# Shaping a nanobody against an FMN-binding protein

The target is an FMN-binding protein from Lachnospiraceae, or possibly one domain of it: MYQDGEYTAIAVCEPDEDEDFTAYQLSVTVTIENDKIVALSNITGDGDSQNVSYIRRASEGTSKIKGVSAQILETGTLENIDTVSRATCSSKAILEACRNALDAAKVTQ

The starting binder is a 115-residue nanobody: QVQLQESGGGLVQAGGSLRLSCAVSGISVSDLTLYWYRQAPGKQRELVAIITKSGITVYADSAKGRFTISRDNTKNTVYLQMDNLKPEDTAVYYCNARDEKDSYWGQGTQVTVSS

Computed backbone of the complex, before any changes:
């Protein structure tokens, strides 16, 4: 189970073999209440304008595609989250940063 | 069975350095993403450093420029080099390893930085 609070965590967005961008650090602040994610904030990368655009697409989605932030907040968990097309790496990095925040929040029994 | 064991903590004066080690058994560190977390007294645990399977390293803002995560696949060991230590770095430091299915934690090592 998780301790309630705000957790800032990082992850790496790495290109796969088909991608030609430089890996970058992604940060997210995750608010946890009663074992659920209730807010995501400060989803930021390395400041590169192209990466800013990918991160925004991944987190917010488009008019036709639900972003990962809305998907996560719908259930408060990281289960069954679809990556956003044309921002798959940023989608995965946001999810990984959220998982790293949950791991920081885990109560050891 | 996978086990992680941290060592190298201790008491150090501000401005000093320490190198933490995390010995891993039961699985190769080359197959894992490896993490250092820390928890100061009365504070929430926080992630400070990541090294990916491919060797890319990233750091929390509090650690950038002062901490270096590395690994030695021959020794199956992960390190955290901590330089220019500050009293705010006083915490229990935890090694964490993750593959696709499982997360593995060490027991922690105490670092105390005196002014």
């Amino acid at each position: 189970m998780y301790q309630d609070g705000e957790y800032t965590a990082i992850a790496v967005c790495e290109p796969d073999e088909d991608e030609d961008f430089t890996a970058y650090q992604l940060s997210v602040t995750v608010t946890i209440e009663n074992d659920k994610i209730v807010a995501l904030s400060n989803i930021t990368g390395d400041g590169d304008s192209q990466n800013v655009s990918y991160i925004r697409r991944a987190s917010e989605g488009t008019s036709k595609i639900k972003g990962v932030s809305a998907q996560i907040l719908e259930t408060g968990t990281l289960e069954n989250i679809d990556t956003v097309s044309r921002a798959t790496c940023s989608s995965k990095a946001i999810l990984e940063a959220c998982r790293n925040a949950l791991d920081a929040a885990k109560v050891t029994q | 069975q996978v086990q992680l064991q941290e060592s190298g903590g201790g008491l150090v004066q501000a401005g000093g350095s320490l190198r933490l080690s995390c010995a891993v058994s039961g699985i190769s560190v080359s197959d894992l993403t490896l993490y250092w977390y820390r928890q100061a007294p009365g504070k929430q645990r926080e992630l400070v450093a990541i090294i990916t399977k491919s060797g890319i390293t990233v750091y929390a803002d509090s650690a950038k420029g002062r901490f270096t995560i590395s690994r030695d696949n021959t020794k199956n060991t992960v390190y955290l080099q901590m330089d220019n230590l500050k009293p705010e770095d006083t915490a229990v430091y935890y090694c964490n390893a993750r593959d696709e299915k499982d997360s593995y934690w060490g027991q922690g090592t105490q670092v105390t930085v005196s002014s």

The site has two main parts. The target's strand residues Ile10, Val12 and Gln25, with Glu14 in a loop, face the binder's CDR2. A target helix bearing Arg99, Asn100, Asp103 and Ala104 faces CDR3 and the framework. Numbering is sequential along each chain and follows no antibody scheme.

All structures and changes in binding here are computed, not measured. Each round makes one substitution in the baseline, the best design so far.

## CDR3 and the helix

The first round tests R98H. The binder's Arg98 forms salt bridges with the target's Glu96 and Asp103 and a hydrogen bond with its Asn100. The predicted result is a loss relative to the baseline. Histidine keeps the hydrogen bond and rests against the target's Arg99, but both salt bridges vanish, as do the contacts of the binder's Tyr37. A short, mostly neutral side chain probably serves these acidic neighbors poorly.

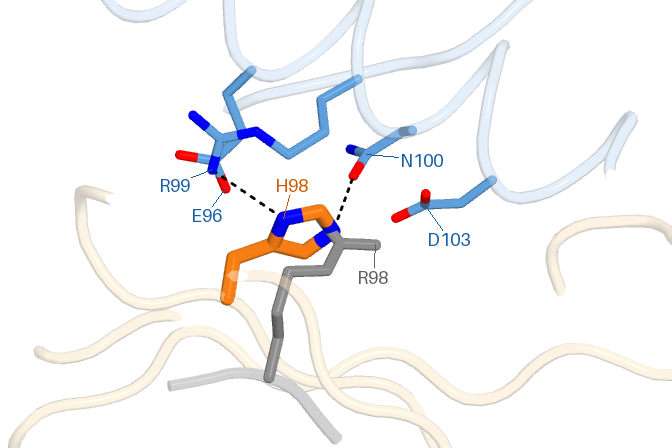
R98H near Glu96, Arg99, Asn100 and Asp103, with the old side chain gray, the new one orange and target residues blue. Dashes in these pictures mark polar contacts in a single prediction; the description keeps to bonds found in a majority of the models.

R98Q replaces the same salt-bridging arginine with an amide. The computed verdict is strongly detrimental. Glutamine hydrogen-bonds to the target's Arg99 and Asn100, and a salt bridge appears between the binder's Glu100 and the target's Lys92. Yet the original salt bridges and the binder's Tyr37 contacts are gone, suggesting that hydrogen bonds cannot replace charge here.

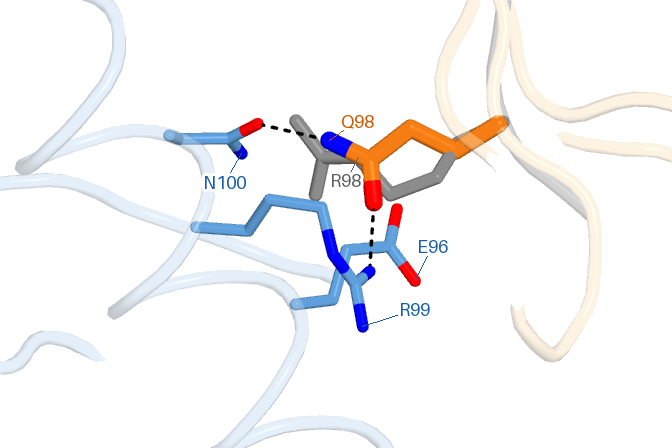
R98Q near the target's Glu96, Arg99 and Asn100, with the old binder laid onto the new pose.

S103T adds a methyl group to the binder's Ser103, which only grazes the target's Asp103. This variant is expected to attach more firmly and becomes the baseline. Threonine's contact is just as faint, and the binder's Thr52 loses its hydrogen bond to the target's Glu14, so the contacts do not explain the gain.

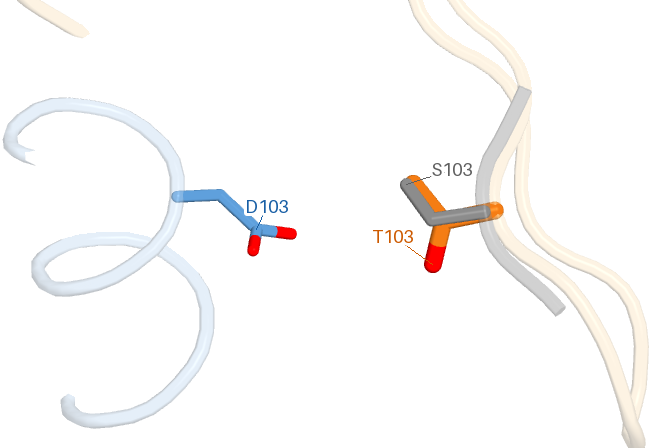
S103T beside the target's Asp103.

## The strand face and the CDR3 edge

I50V shortens Ile50 in CDR2, which lies against the target's Ile10. The prediction is highly unfavorable, and no reliable bound arrangement emerges. Isoleucine's extra carbon may be needed to fill this hydrophobic contact.

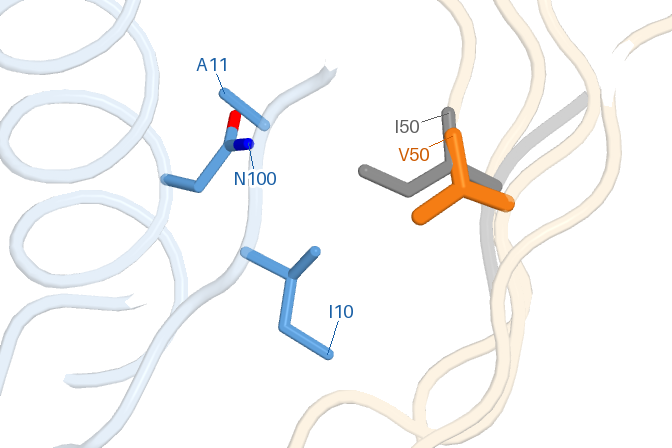
I50V with the target's Ile10, Ala11 and Asn100.

Y59E alters the binder's Tyr59, whose backbone hydrogen-bonds to the target's Gln25. Modelled binding falls far below the baseline. Glu59 only brushes the target's Ile10 and Gln25, and the backbone bond is lost, along with one from the binder's Gln44 to the target's Tyr7. Added negative charge may be unwelcome on an already acidic target.

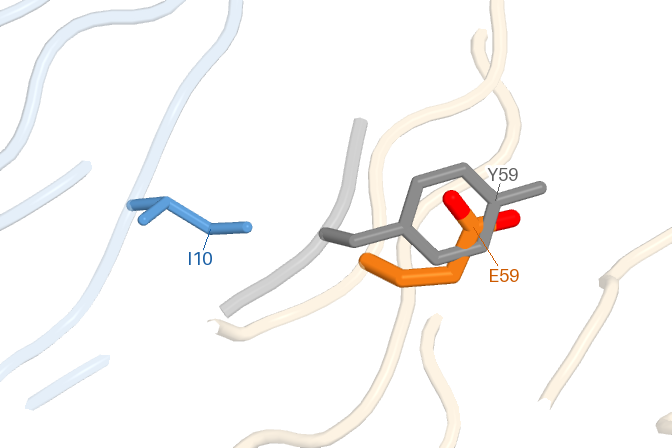
Y59E near the target's Ile10.

V58I enlarges the binder's Val58, which nestles against the target's Ile10, Val12 and Gln25. The predicted effect is severely detrimental. The complex cannot be placed with confidence, perhaps because even one more carbon crowds this spot.

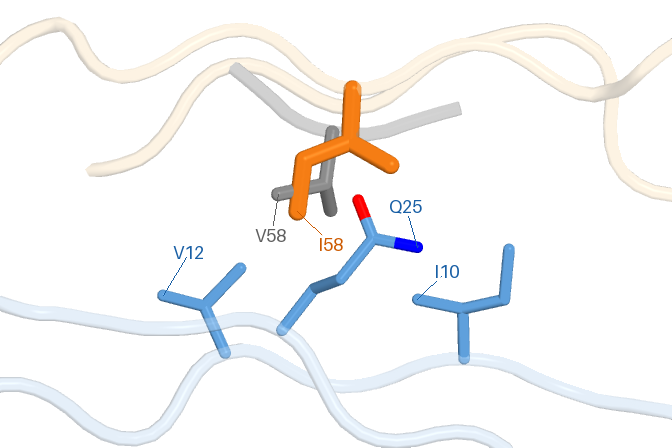
V58I among the target's Ile10, Val12 and Gln25.

V58Y puts an aromatic ring in place of that valine, facing the same residues. The binder is expected to hold far less firmly. Again there is no dependable pose, consistent with a shortage of room.

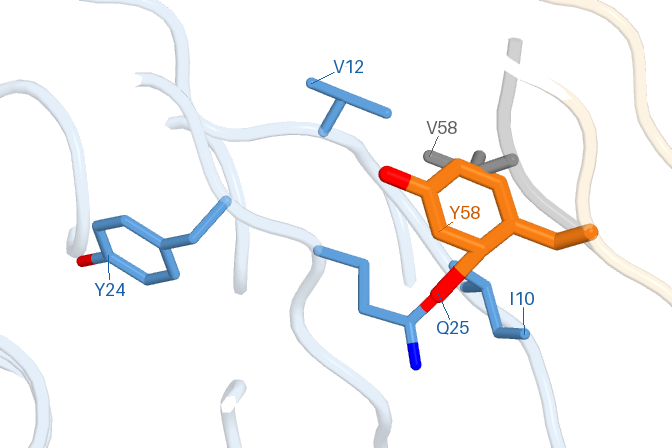
V58Y with the target's Ile10, Val12, Tyr24 and Gln25.

Back in CDR3, T103V swaps a hydroxyl for a methyl on the threonine that skims the target's Asp103. The computed call is very unfavorable, and the binding mode becomes uncertain. Valine and threonine have nearly the same shape, so the hydroxyl, which serine also has, probably matters.

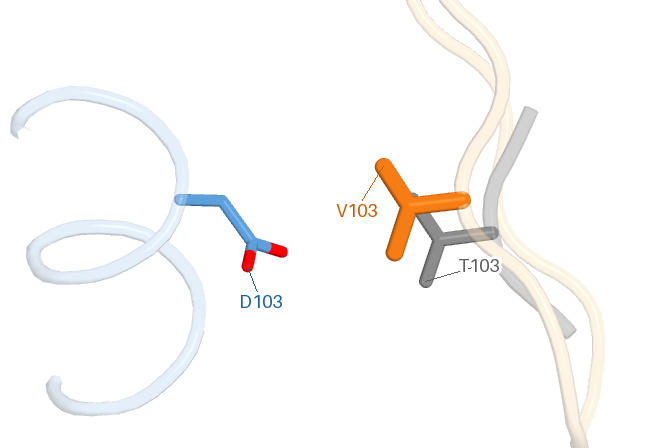
T103V beside the target's Asp103.

V58L moves the branch point outward at the valine touching the target's Ile10, Val12 and Gln25. The result is a large predicted loss, with no trustworthy pose. Three differently shaped enlargements now point to size as the likely problem.

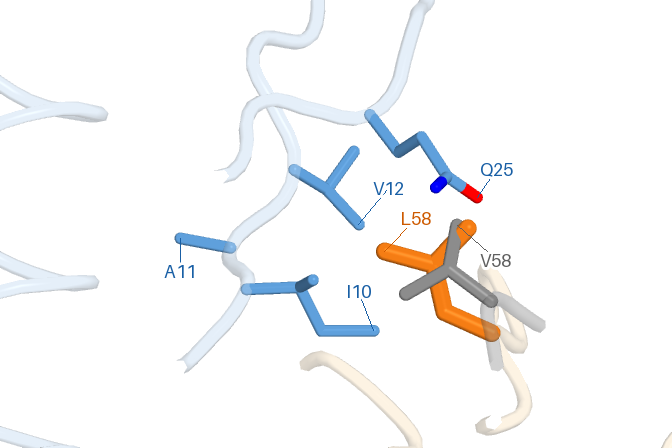
V58L with the target's Ile10, Ala11, Val12 and Gln25.

## Around the rim and back to the helix

Y59W enlarges the ring of the binder's Tyr59, still linked through its backbone to the target's Gln25. The change is predicted to be inconsequential, so the baseline stays. That bond survives, and the binder's Leu47 picks up a contact with the target's Ala9. A backbone interaction plausibly leaves some freedom in the side chain.

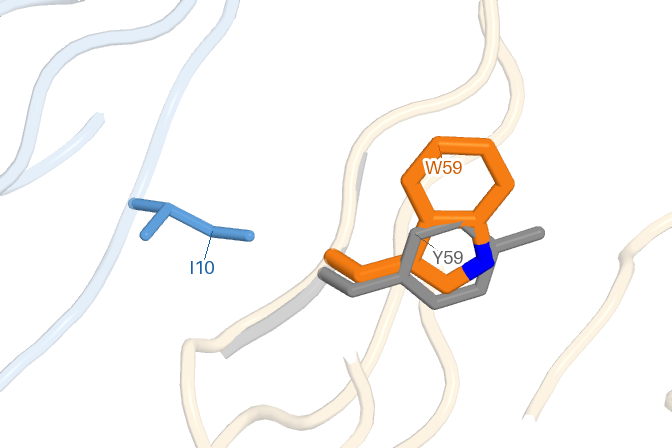
Y59W near the target's Ile10.

Y35N shrinks Tyr35 in CDR1, which hydrogen-bonds to the target's Glu96 and leans on its Asn100. The variant should attach about as firmly, according to the prediction. Asn35 hardly reaches the target's Asn100, while the binder's Leu47 again meets the target's Ala9. The tyrosine's contacts appear dispensable.

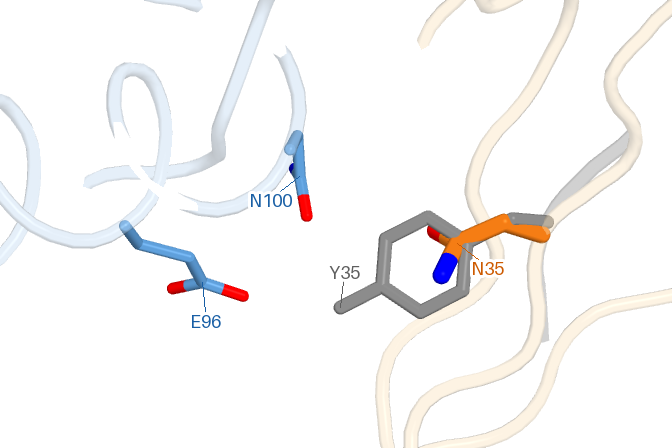
Y35N with the target's Glu96 and Asn100.

R98S cuts back the binder's arginine, which pairs with the target's Glu96 and Asp103 and also contacts its Arg99 and Asn100. The modelled effect is sharply unfavorable. No convincing pose remains, presumably because serine offers neither reach nor charge.

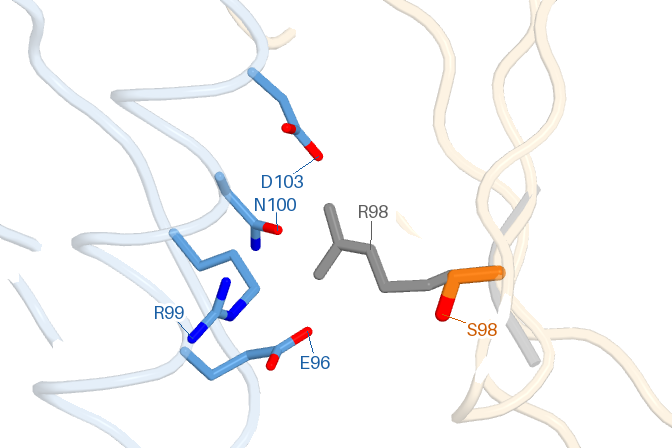
R98S near the target's Glu96, Arg99, Asn100 and Asp103, with the variant laid onto the earlier design's pose.

Y59Q brings a neutral amide to the position whose backbone bonds to the target's Gln25. The predicted result is parity with the baseline, and the bond persists. Glutamine closely resembles glutamate, so the earlier loss probably came from the charge and not from removing the ring.

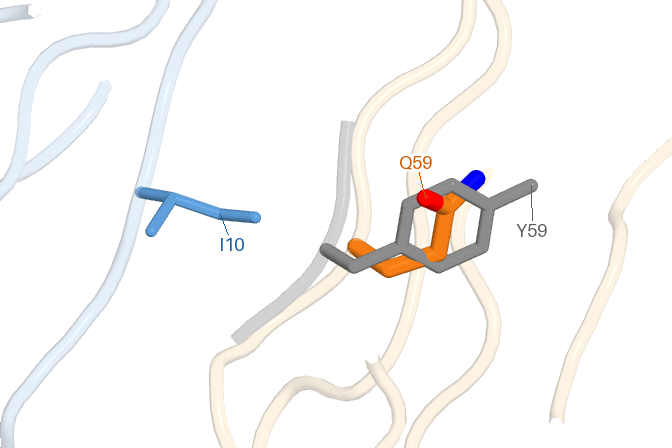
Y59Q near the target's Ile10.

## CDR2 and neighboring CDR1

V58A trims the binder's valine lying against the target's Ile10, Val12 and Gln25. The computed verdict is beneficial, and this variant becomes the baseline. Ala58 touches only Gln25, but the binder's Ile50 now reaches the target's Ala11, and its Thr52 regains the hydrogen bond to the target's Glu14. Less bulk seems to let CDR2 settle closer.

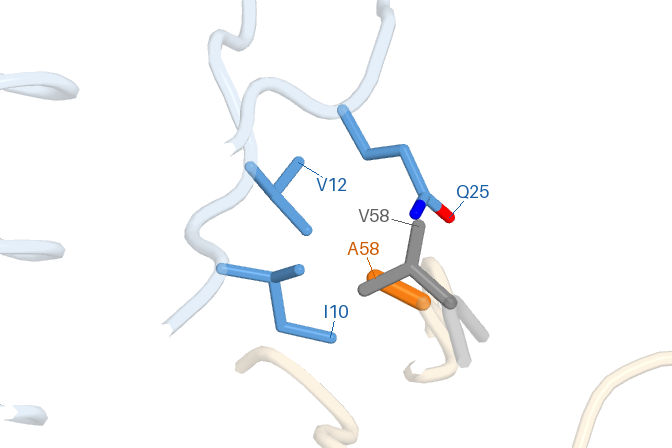
V58A among the target's Ile10, Val12 and Gln25.

T33S removes a methyl from Thr33 in CDR1, in marginal contact with the target's Glu96. Predicted attachment is about equally firm, and the substitution is not kept. Serine makes no lasting contact, suggesting that this position contributes little.

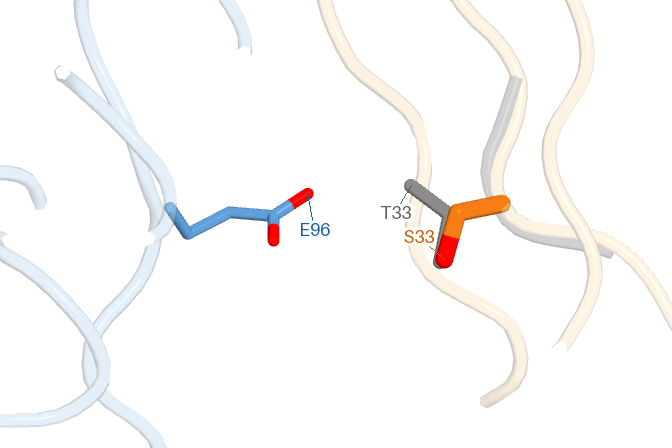
T33S near the target's Glu96.

T52H introduces a ring at the binder's Thr52, which sits against the target's Val12 and Glu14 and hydrogen-bonds to the latter. The predicted call is unfavorable. Histidine retains the bond to Glu14 but leaves Val12, so the lost nonpolar contact may be the cost.

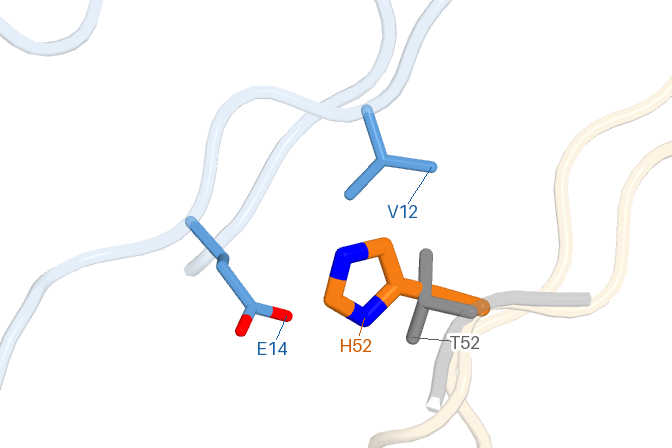
T52H with the target's Val12 and Glu14.

## Polar contacts across the site

R98K exchanges one positive side chain for another. In this baseline, the binder's Arg98 forms a salt bridge with the target's Asp103, hydrogen-bonds to its Asn100 and touches its Arg99, but no longer pairs with Glu96. The result is a predicted gain, and the variant becomes the baseline.

Lysine keeps those interactions and also lies snugly against the target's Asn100 and Asp103. The backbones of the binder's Asp99 and Asp102 gain hydrogen bonds to the target's Arg99, and the binder's Leu47 contacts the target's Ala9. The slimmer side chain probably preserves the charge pair while letting CDR3 approach the helix.

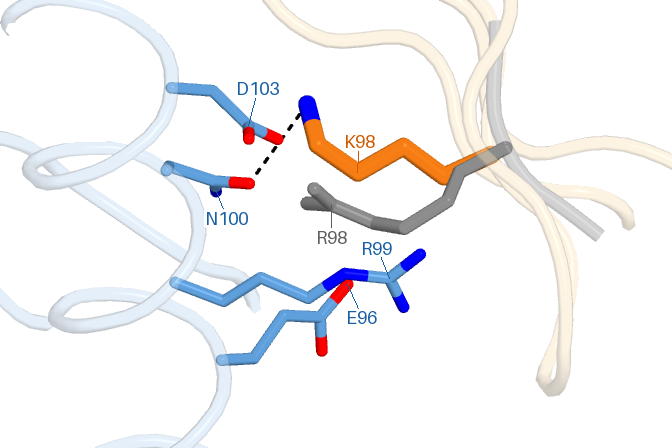
R98K with the target's Glu96, Arg99, Asn100 and Asp103.

T52M puts a flexible, nonpolar chain in place of the threonine contacting the target's Val12 and Glu14. The modelled effect is negligible, so threonine stays. Methionine keeps Val12 but gives up Glu14, and the binder's Ile50 loses the target's Ala11. Set beside histidine, this suggests that covering Val12 matters more than bonding to Glu14.

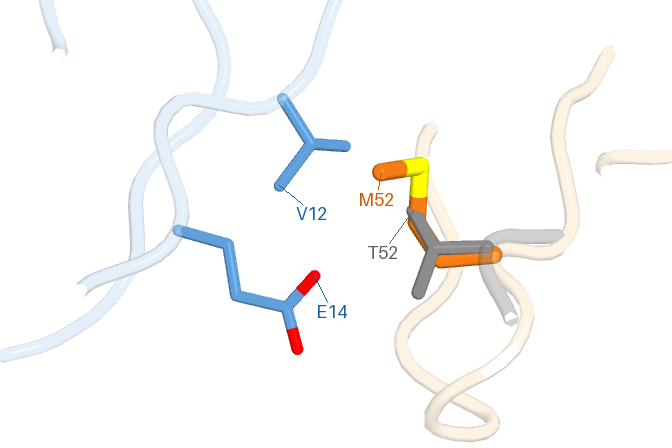
T52M with the target's Val12 and Glu14.

Y35Q replaces the binder's Tyr35, which now only rests on the target's Asn100. The binder is expected to hold about as firmly, leaving the baseline unchanged. Glutamine hydrogen-bonds to that asparagine, but the binder's Lys98 fits less closely against the target's Asp103 and nears its like-charged Arg99. The binder's Ile50 also loses the target's Ala11. These effects may cancel.

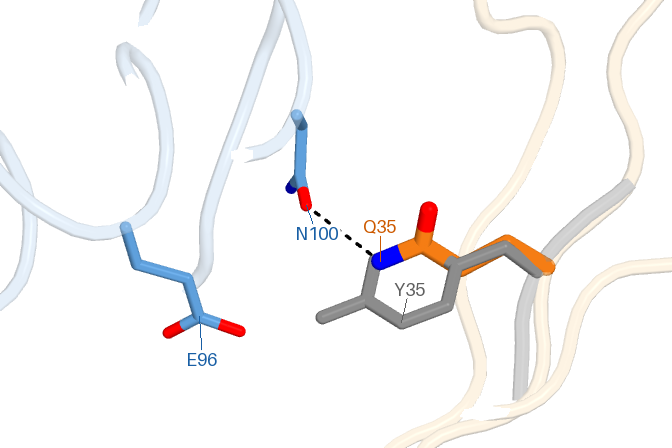
Y35Q with the target's Glu96 and Asn100.

## The assembled interface

The best design carries S103T, V58A and R98K. Its predicted binding is far better than the start's, and its interface is modelled with confidence.

Its sequence is: QVQLQESGGGLVQAGGSLRLSCAVSGISVSDLTLYWYRQAPGKQRELVAIITKSGITAYADSAKGRFTISRDNTKNTVYLQMDNLKPEDTAVYYCNAKDEKDTYWGQGTQVTVSS

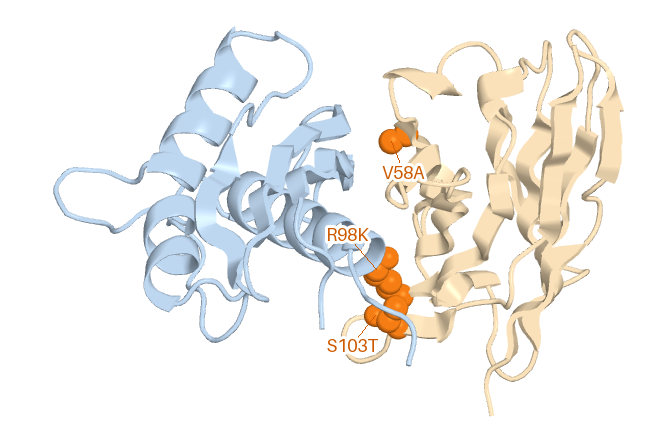
The whole final complex, with the target pale blue, the binder pale orange and the side chains that differ from the start as orange spheres.

Against the target's helix, the predictions favor a long, positive side chain at binder position 98, preferably lysine, paired with the target's Asp103. Position 103 does best with threonine, which in the final model hydrogen-bonds to the target's Arg99. The binder's Tyr37, Arg45, Leu47 and Trp105 also contact this helix, though none was varied.

Against the strands, the predictions favor isoleucine at binder position 50, a small alanine at 58, and a side chain at 52 that covers the target's Val12. Position 59 accepts varied neutral residues that preserve its backbone bond to the target's Gln25, and positions 33 and 35 tolerate the polar replacements tried. The changes predicted to be worth avoiding are loss of charge at 98, anything larger than valine at 58, glutamate at 59, histidine at 52, and valine at 50 or 103.